User: The target is the type VI secretion system tube protein TssD from Spirosomataceae: MAKAVLDIAGAKYDVLSYSIGYSRGVDSKGRPGGNVQGGELNMTIDAPFTTDLAVQMVNKGHIPIPTGTITISKSEEDGGKLKDIIFTDGFLTGYSESFSAFGGDNITLGITIHAQKIKNGEAEQVNDWPVDTYK

The starting antibody Fv, with each chain numbered sequentially, is: VH: EVQLVESGGGLVQPGGSLRLSCAASEITISDYWMRWVRQAPGKGLEWVSDIFTNDYISYADSVKGRFSISRDNSKNTMYLQMSDLRAEDTAVYYCARGSGPEYYIFDVWGQGTTVTVSS VL: DIQMTQSPASLSASVGDRVTISCQASQDIGIFLNWYQHKPGRAPKLLIFDASTLHTGVPSRFSGSGSGTHFTLTISSLQPEDIATYYCLQSVRYPGTFGGGTKVEIK

Structure prediction before any mutation:
């Protein structure tokens, strides 16, 4: 069974689901063109009762997260690593928080990260952002 | 008790090389963001370099191309390989660990190792 | 880059005195300022993060306040073990920027 863990500078979160997609436009003749679009990292995570990511979103929104990793592996104790997704200069661009009294009182977070660089296994997307424009 | 211990400092001539070590106890350093900070004589603290849990590495502009940070997980030790040393690199060098999404929370530091660059 | 200016550069006070140290940022950093204590020959220690939150184990005589560009660290009753240099660090822009430090001595 596979498991995913988000690590932001040593803070670890269980990832309940994630998605990342890429696309490229086509011209009027159906030929691919332009730069790769997408690479937006969407996740649902199981969050402890903390405010750290909410603070990042609300109070530190223009500050990049220097790096983070989603590690997909076989079970925690038996498995080797299947894949990493590594981002650099990531911005938390979406945050939602859900609580349900049903099924164990869990708080789950929906988060969206858009990064200057993101590596999905061996595939690397680099956005040409002027770094000093988000100081 | 979690401890970080730096070693490898000494006297070196300009243009020379040294390797600093930061040995950790009671923690596994590969689980943490690790940092080098230095303090020149009579000056304040200055960031030098970081290595993150995913092996992403960053350097201060003043040391790029001359310093190399690394980690040996089997020895639970972080290193700073310094080359092309200059007088302005004279400092006490500290290692520190960061924790959590509060990227600038460095709650454990070493006691430092002294590097002196002079002819 | 965000520059941090501390004042005074040094001060002397008697045991029991109230001591106040200032830190000024070159631009608005919200509440994202940390304070460190550094004694010669010892490891630096985290005192306060996010302007006013005491780190675990820090004596209650330490307090921090401020937001935006101006911040203070206060020691309500100076003790002999508080002889140190105190540094602020902005935590808004990676990798952070230290202030120049304030050396505190006992008269």
């Amino acid at each position: 069974m596979a498991k995913a863990v988000l690590d932001i500078a040593g803070a670890k979160y269980d990832v309940l689901s994630y998605s990342i997609g890429y696309s490229r436009g086509v011209d009027s003749k159906g030929r691919p063109g332009g730069n790769v679009q997408g690479g937006e990292l969407n996740m649902t995570i199981d969050a402890p009762f903390t405010t750290d990511l909410a603070v990042q979103m609300v109070n530190k929104g223009h500050i990049p997260i220097p790096t983070g990793t989603i590690t997909i592996s076989k079970s925690e104790e038996d498995g080797g690593k299947l894949k990493d997704i590594i981002f650099t200069d990531g911005f938390l661009t979406g945050y939602s928080e859900s609580f349900s009294a049903f099924g164990g009182d869990n708080i789950t977070l929906g988060i969206t990260i858009h990064a200057q660089k993101i590596k999905n296994g061996e595939a690397e997307q680099v956005n040409d952002w002027p770094v000093d424009t988000y100081k | 008790e979690v401890q970080l211990v730096e070693s490898g400092g000494g006297l070196v001539q300009p243009g020379g090389s040294l390797r600093l070590s930061c040995a950790a106890s009671e923690i596994t350093i590969s689980d943490y963001w690790m940092r080098w900070v230095r303090q020149a004589p009579g000056k304040g603290l200055e960031w030098v370099s970081d290595i993150f849990t995913n092996d992403y590495i960053s350097y201060a502009d003043s040391v790029k191309g001359r310093f190399s940070i690394s980690r040996d997980n089997s020895k639970n030790t972080m290193y700073l390989q310094m080359s092309d040393l200059r007088a302005e690199d004279t400092a006490v060098y500290y290692c520190a660990r960061g924790s959590g999404p509060e990227y600038y929370i460095f709650d454990v530091w070493g006691q430092g190792t002294t590097v002196t660059v002079s002819s | 880059d965000i520059q941090m200016t501390q004042s005074p550069a040094s001060l002397s006070a008697s045991v029991g005195d109230r001591v106040t140290i200032s830190c000024q940022a070159s631009q608005d950093i919200g509440i994202f300022l940390n304070w460190y204590q550094h004694k010669p020959g010892r490891a630096p220690k985290l005192l306060i993060f996010d302007a006013s939150t005491l780190h675990t184990g820090v004596p209650s005589r330490f307090s921090g306040s401020g937001s935006g560009t101006h911040f203070t660290l206060t020691i309500s009753s100076l003790q002999p073990e508080d002889i140190a240099t105190y540094y602020c660090l902005q935590s808004v822009r990676y990798p952070g920027t230290f202030g120049g430090g304030t050396k505190v001595e006992i008269k």

Model: All structures and binding effects here are computed estimates, untested by experiment.

User: The first design combines heavy Y103L and Y104W with light F32W and V92F. Heavy Tyr103 touches target Ile8, Ala9 and Ile65, while heavy Tyr104 has no stable contact. Light Phe32 meets target Val55, Asn59 and Lys60, and light Val92 meets Ile63. What happens?

Model: The set is predicted to be helpful and becomes the current lead. Neither new heavy residue makes lasting contact, but heavy Trp33 gains target Ala9. The larger light side chains keep the same partners, perhaps covering them better.

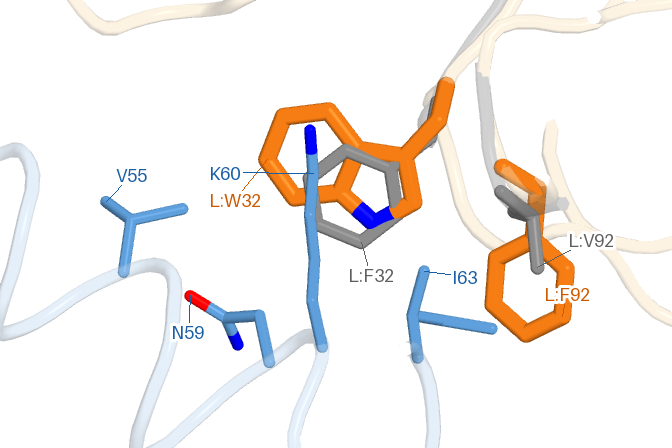
Light F32W and V92F beside target Val55, Asn59, Lys60 and Ile63, with old side chains gray, new ones orange and target residues blue. Throughout, dashed lines are the polar contacts of just the one model drawn; the text counts only contacts that most of the models share.

User: What about heavy F52Y and L103F with light W32F and F92I? Heavy Phe52, in CDR-H2, rests against target Ala9, Pro66 and Thr67.

Model: That is a large predicted loss, with no reliable binding arrangement. Shrinking both light aromatics may contribute.

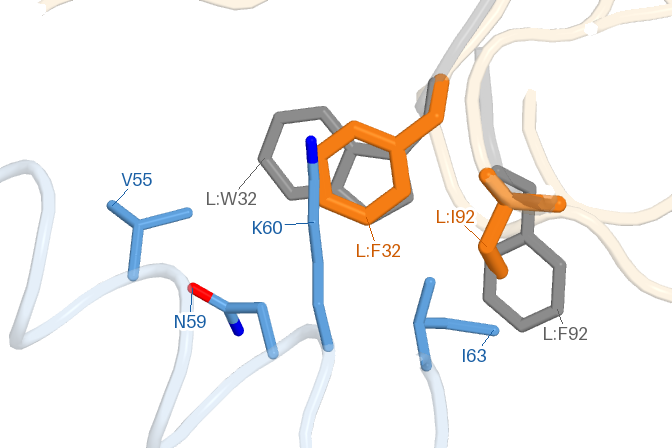
Light W32F and F92I overlaid on the earlier pose near target Lys60 and Ile63.

User: And heavy P101V with E102M? In CDR-H3, Pro101 touches target Ala11 and Asp52, and Glu102 lies near that same aspartate.

Model: A large predicted gain makes this the current lead. The binder shifts, with both new residues only grazing the target and heavy Asp31 gaining a backbone hydrogen bond to target Lys12. Relieving repulsion between two negative charges is a plausible cause, though neither mutation is tried alone.

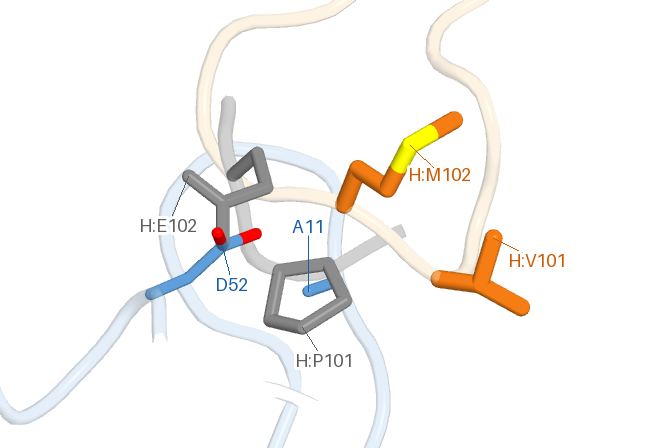
Heavy P101V and E102M near target Ala11 and Asp52, with the old binder overlaid on the new pose.

User: Next come heavy G100V and W104Y. Gly100 forms backbone hydrogen bonds with target Gly10 and Lys12. Trp104 now hydrogen-bonds to target Ala9 and Gln56 and touches Ile65 and Pro66.

Model: The pair is computed to be unfavorable. In a shifted pose, heavy Val100 touches target Gly10, and heavy Tyr104 bonds to Gln56 and the Pro64 backbone. Losing the backbone bonds to target Ala9, Gly10 and Lys12 may outweigh this.

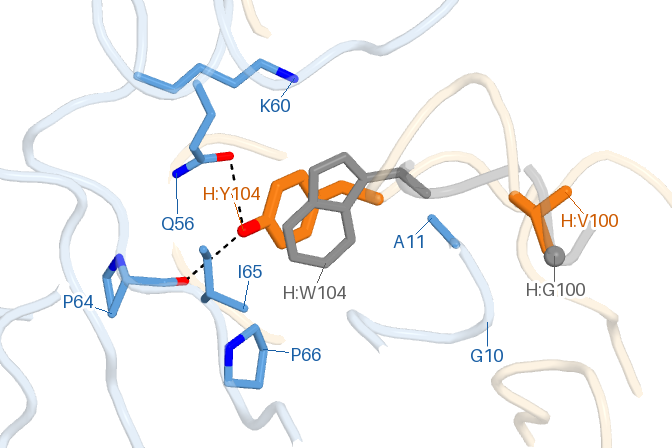
Heavy G100V and W104Y near target Gly10, Gln56 and Pro64.

User: How about heavy L103Y and W104Y with light W32Y? Heavy Leu103 now sits among target Ala9, Ala11, Tyr13, Asp52 and Leu53.

Model: They are predicted to be harmful. Light Tyr32 bonds to the target's Asn59 backbone, but the binder moves and neither heavy tyrosine holds a contact, which probably costs more.

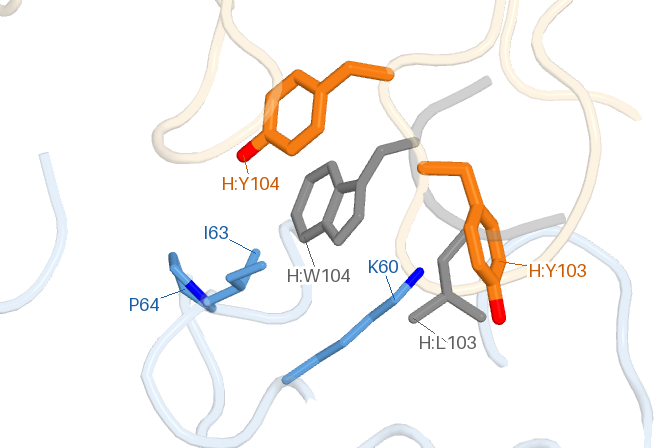
Heavy L103Y and W104Y near target Lys60, Ile63 and Pro64, with the old binder overlaid on the new pose.

User: What do light S91D and F92H do? Ser91 makes a backbone hydrogen bond to target Lys60, and Phe92 touches Lys60 and Ile63.

Model: They give a predicted loss. Light Asp91 adds a salt bridge to target Lys60, while light His92 retains only Ile63. An exposed charge pair may not repay the reduced nonpolar contact.

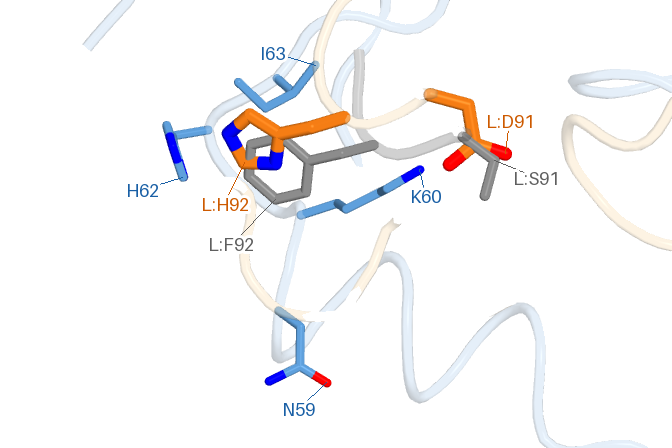
Light S91D and F92H near target Lys60 and Ile63.

User: Suppose heavy G100V and W104Y return alongside light Y94L, in CDR-L3, where the tyrosine touches target Pro66.

Model: This is computed to be favorable and becomes the current lead. The pose shifts, and light Leu94 spans target Ile63, Pro64 and Pro66. Heavy Tyr104 hydrogen-bonds to target Gln56 and the Ile63 and Pro64 backbones. The heavy pair alone is a predicted loss, so Y94L makes the difference here, perhaps because leucine fits this nonpolar loop more closely.

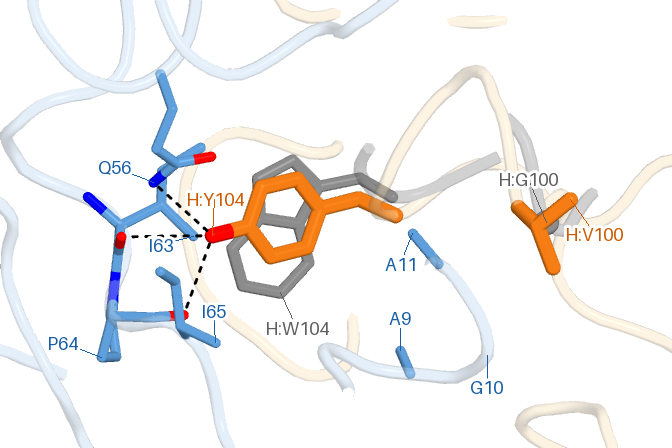
Heavy G100V and W104Y near target Gly10, Gln56, Ile63 and Pro64, with the old binder overlaid on the new pose.

User: What of heavy D31A and N54G? Asp31 skims target Gly10 and Lys12, while Asn54 hydrogen-bonds to target Thr67 and Thr69.

Model: The predicted loss is large, and the model finds no convincing placement. Glycine lacks the amide that pairs with those threonines, a likely contributor.

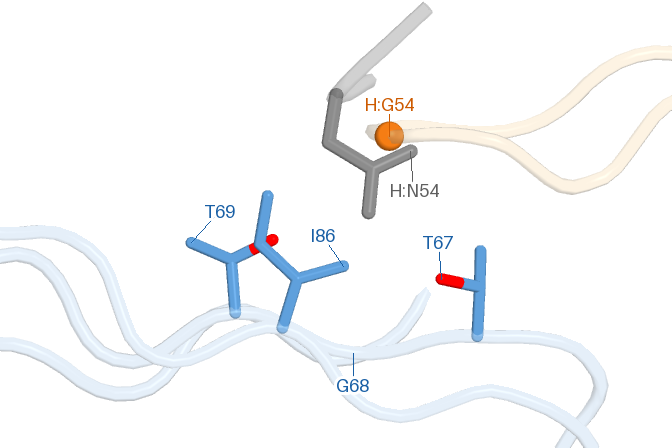
Heavy N54G overlaid on the earlier pose near target Thr67 and Thr69.

User: And heavy F52I with N54A? Phe52 lies against target Pro66 and Thr67, beside Asn54's bonds.

Model: These are predicted to be very harmful, again leaving the pose uncertain. Removing both ring and amide probably weakens the hold on this target strand.

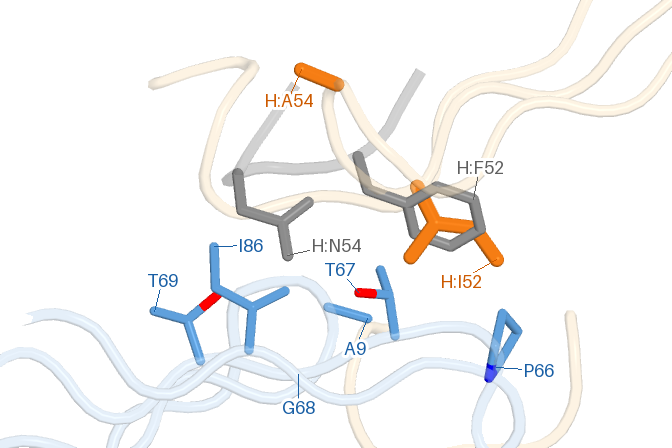
Heavy F52I and N54A overlaid on the earlier pose near target Pro66, Thr67 and Thr69.

User: Consider heavy V101P and L103Y with light W32Y and L94Y. Heavy Val101 brushes target Thr50 and Asp52, and heavy Leu103 touches Ile8. Light Trp32 meets target Asn59 and Lys60, and light Leu94 covers Ile63, Pro64 and Pro66.

Model: The combination is computed to be strongly unfavorable. Heavy Tyr103 makes no lasting contact, light Tyr94 keeps only target Pro66, and heavy Tyr104 loses target Gln56 and Lys60. This suggests the two CDR3 loops depend on each other for their fit.

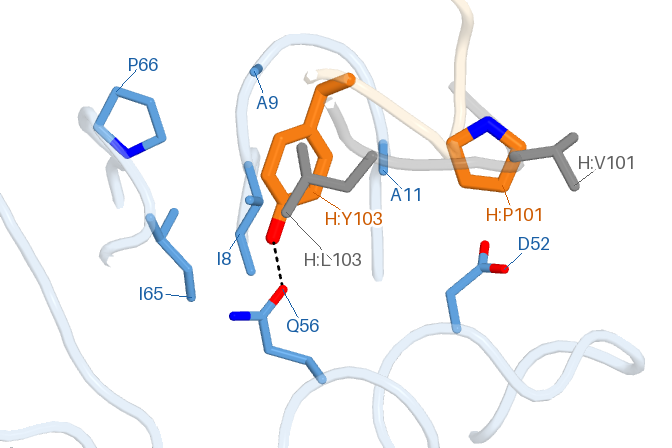
Heavy V101P and L103Y near target Ile8, Ala11 and Asp52.

User: How do light D50Y and F92Q fare? Asp50 just reaches target Lys60, and Phe92 rests on target His62, with a backbone hydrogen bond.

Model: A large predicted loss follows, without a trustworthy pose. Glutamine may cover the histidine poorly, or tyrosine may crowd the lysine.

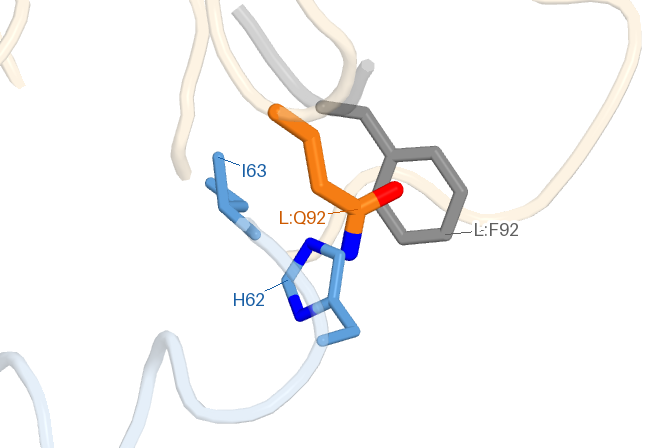
Light F92Q overlaid on the earlier pose near target His62 and Ile63.

User: Take heavy N54R and V101Y with light F92I and R93Y. Light Arg93 touches target Lys135 and bonds to its backbone; the others contact the target as just described.

Model: The set is predicted to be severely harmful, and no dependable complex emerges. Replacing heavy Asn54 and light Arg93 endangers hydrogen bonds at two sites, but no single mutation can be blamed.

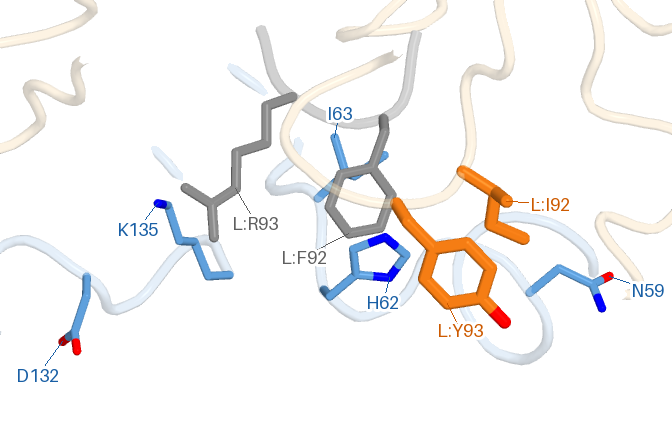
Light F92I and R93Y near target His62, Ile63 and Lys135.

User: What about heavy Y56W and Y104L with light F92Y? Heavy Tyr56 touches target Thr67 and Thr88, heavy Tyr104 bonds to Gln56, Ile63 and Pro64, and light Phe92 meets His62.

Model: They are computed to be highly unfavorable. Heavy Trp56 and light Tyr92 keep their partners, but heavy Leu104 loses all stable contact. Its shorter side chain cannot hydrogen-bond, which likely matters.

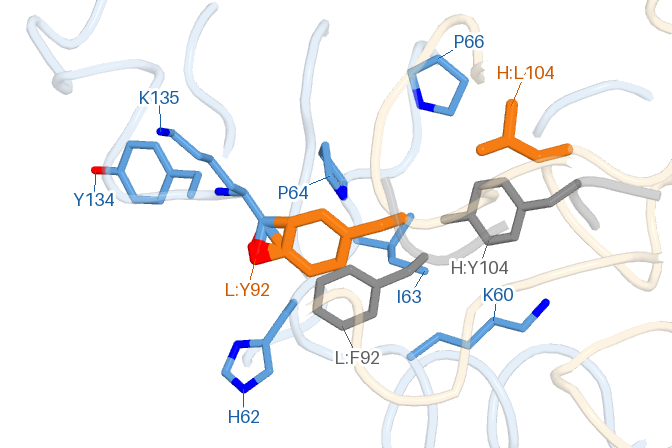
Heavy Y104L and light F92Y near target His62, Ile63 and Pro64.

User: And heavy W33R, F52Y and Y56F? Trp33 touches target Ala9 and Pro66, while the other two rings flank target Thr67.

Model: The result is a large predicted loss. Heavy Arg33 bonds to the target's Ala9 backbone but gives up Pro66. Both new rings keep their contacts, while heavy Tyr104 loses its bond to target Ile63. Arginine may suit this nonpolar patch poorly, though the contacts don't fully explain the drop.

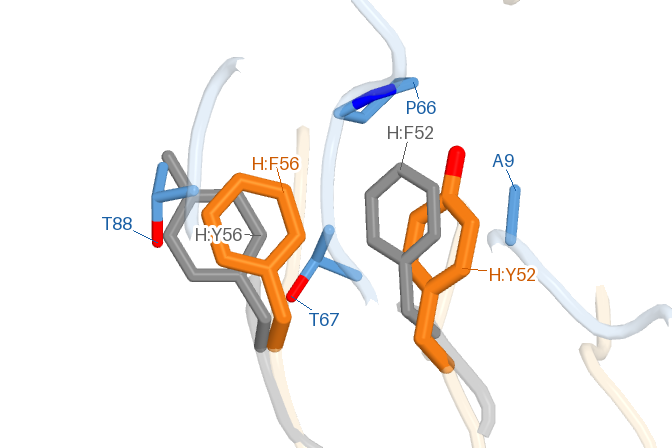
Heavy F52Y and Y56F near target Ala9, Pro66, Thr67 and Thr88.

User: Which design is best overall?

Model: The one that introduces light Y94L, a large predicted gain over the start, with a confidently modeled interface. It carries heavy G100V, P101V, E102M and Y103L with light F32W, V92F and Y94L, and heavy 104 is back to tyrosine: VH: EVQLVESGGGLVQPGGSLRLSCAASEITISDYWMRWVRQAPGKGLEWVSDIFTNDYISYADSVKGRFSISRDNSKNTMYLQMSDLRAEDTAVYYCARGSVVMLYIFDVWGQGTTVTVSS VL: DIQMTQSPASLSASVGDRVTISCQASQDIGIWLNWYQHKPGRAPKLLIFDASTLHTGVPSRFSGSGSGTHFTLTISSLQPEDIATYYCLQSFRLPGTFGGGTKVEIK

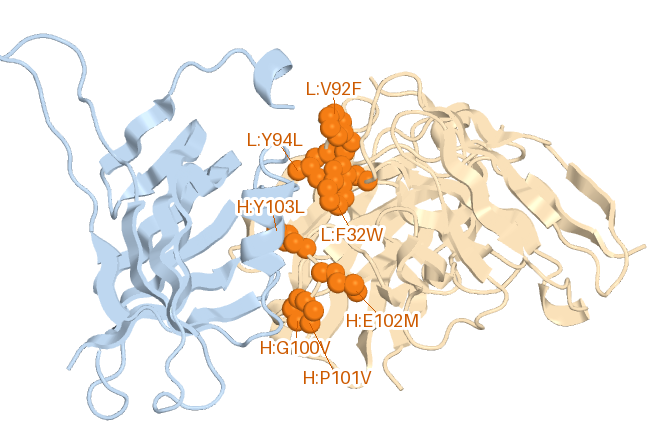
The final complex, with the target pale blue, the binder pale orange and changed side chains as orange spheres.

User: What does this target want from a binder?

Model: The predictions favor nonpolar coverage from target Asn59 to Pro66, using light Trp32, Phe92 and Leu94 with heavy Trp33 and Phe52. Heavy Val100 and Leu103 meet target Gly10 and Ile8, and heavy Tyr56 lies against Thr67 and Thr88.

They also favor well-placed hydrogen bonds: heavy Thr53 to target Asp7, heavy Asn54 to Thr67 and Thr69, light Arg93 to Lys135, and, given light Leu94, heavy Tyr104 to Gln56 and the nearby loop backbone.

They argue against negative charge near target Asp52, returning heavy 103 to an aromatic, and replacing heavy Phe52, heavy Asn54 or light Phe92. Because the mutations come in groups, these preferences remain inferences.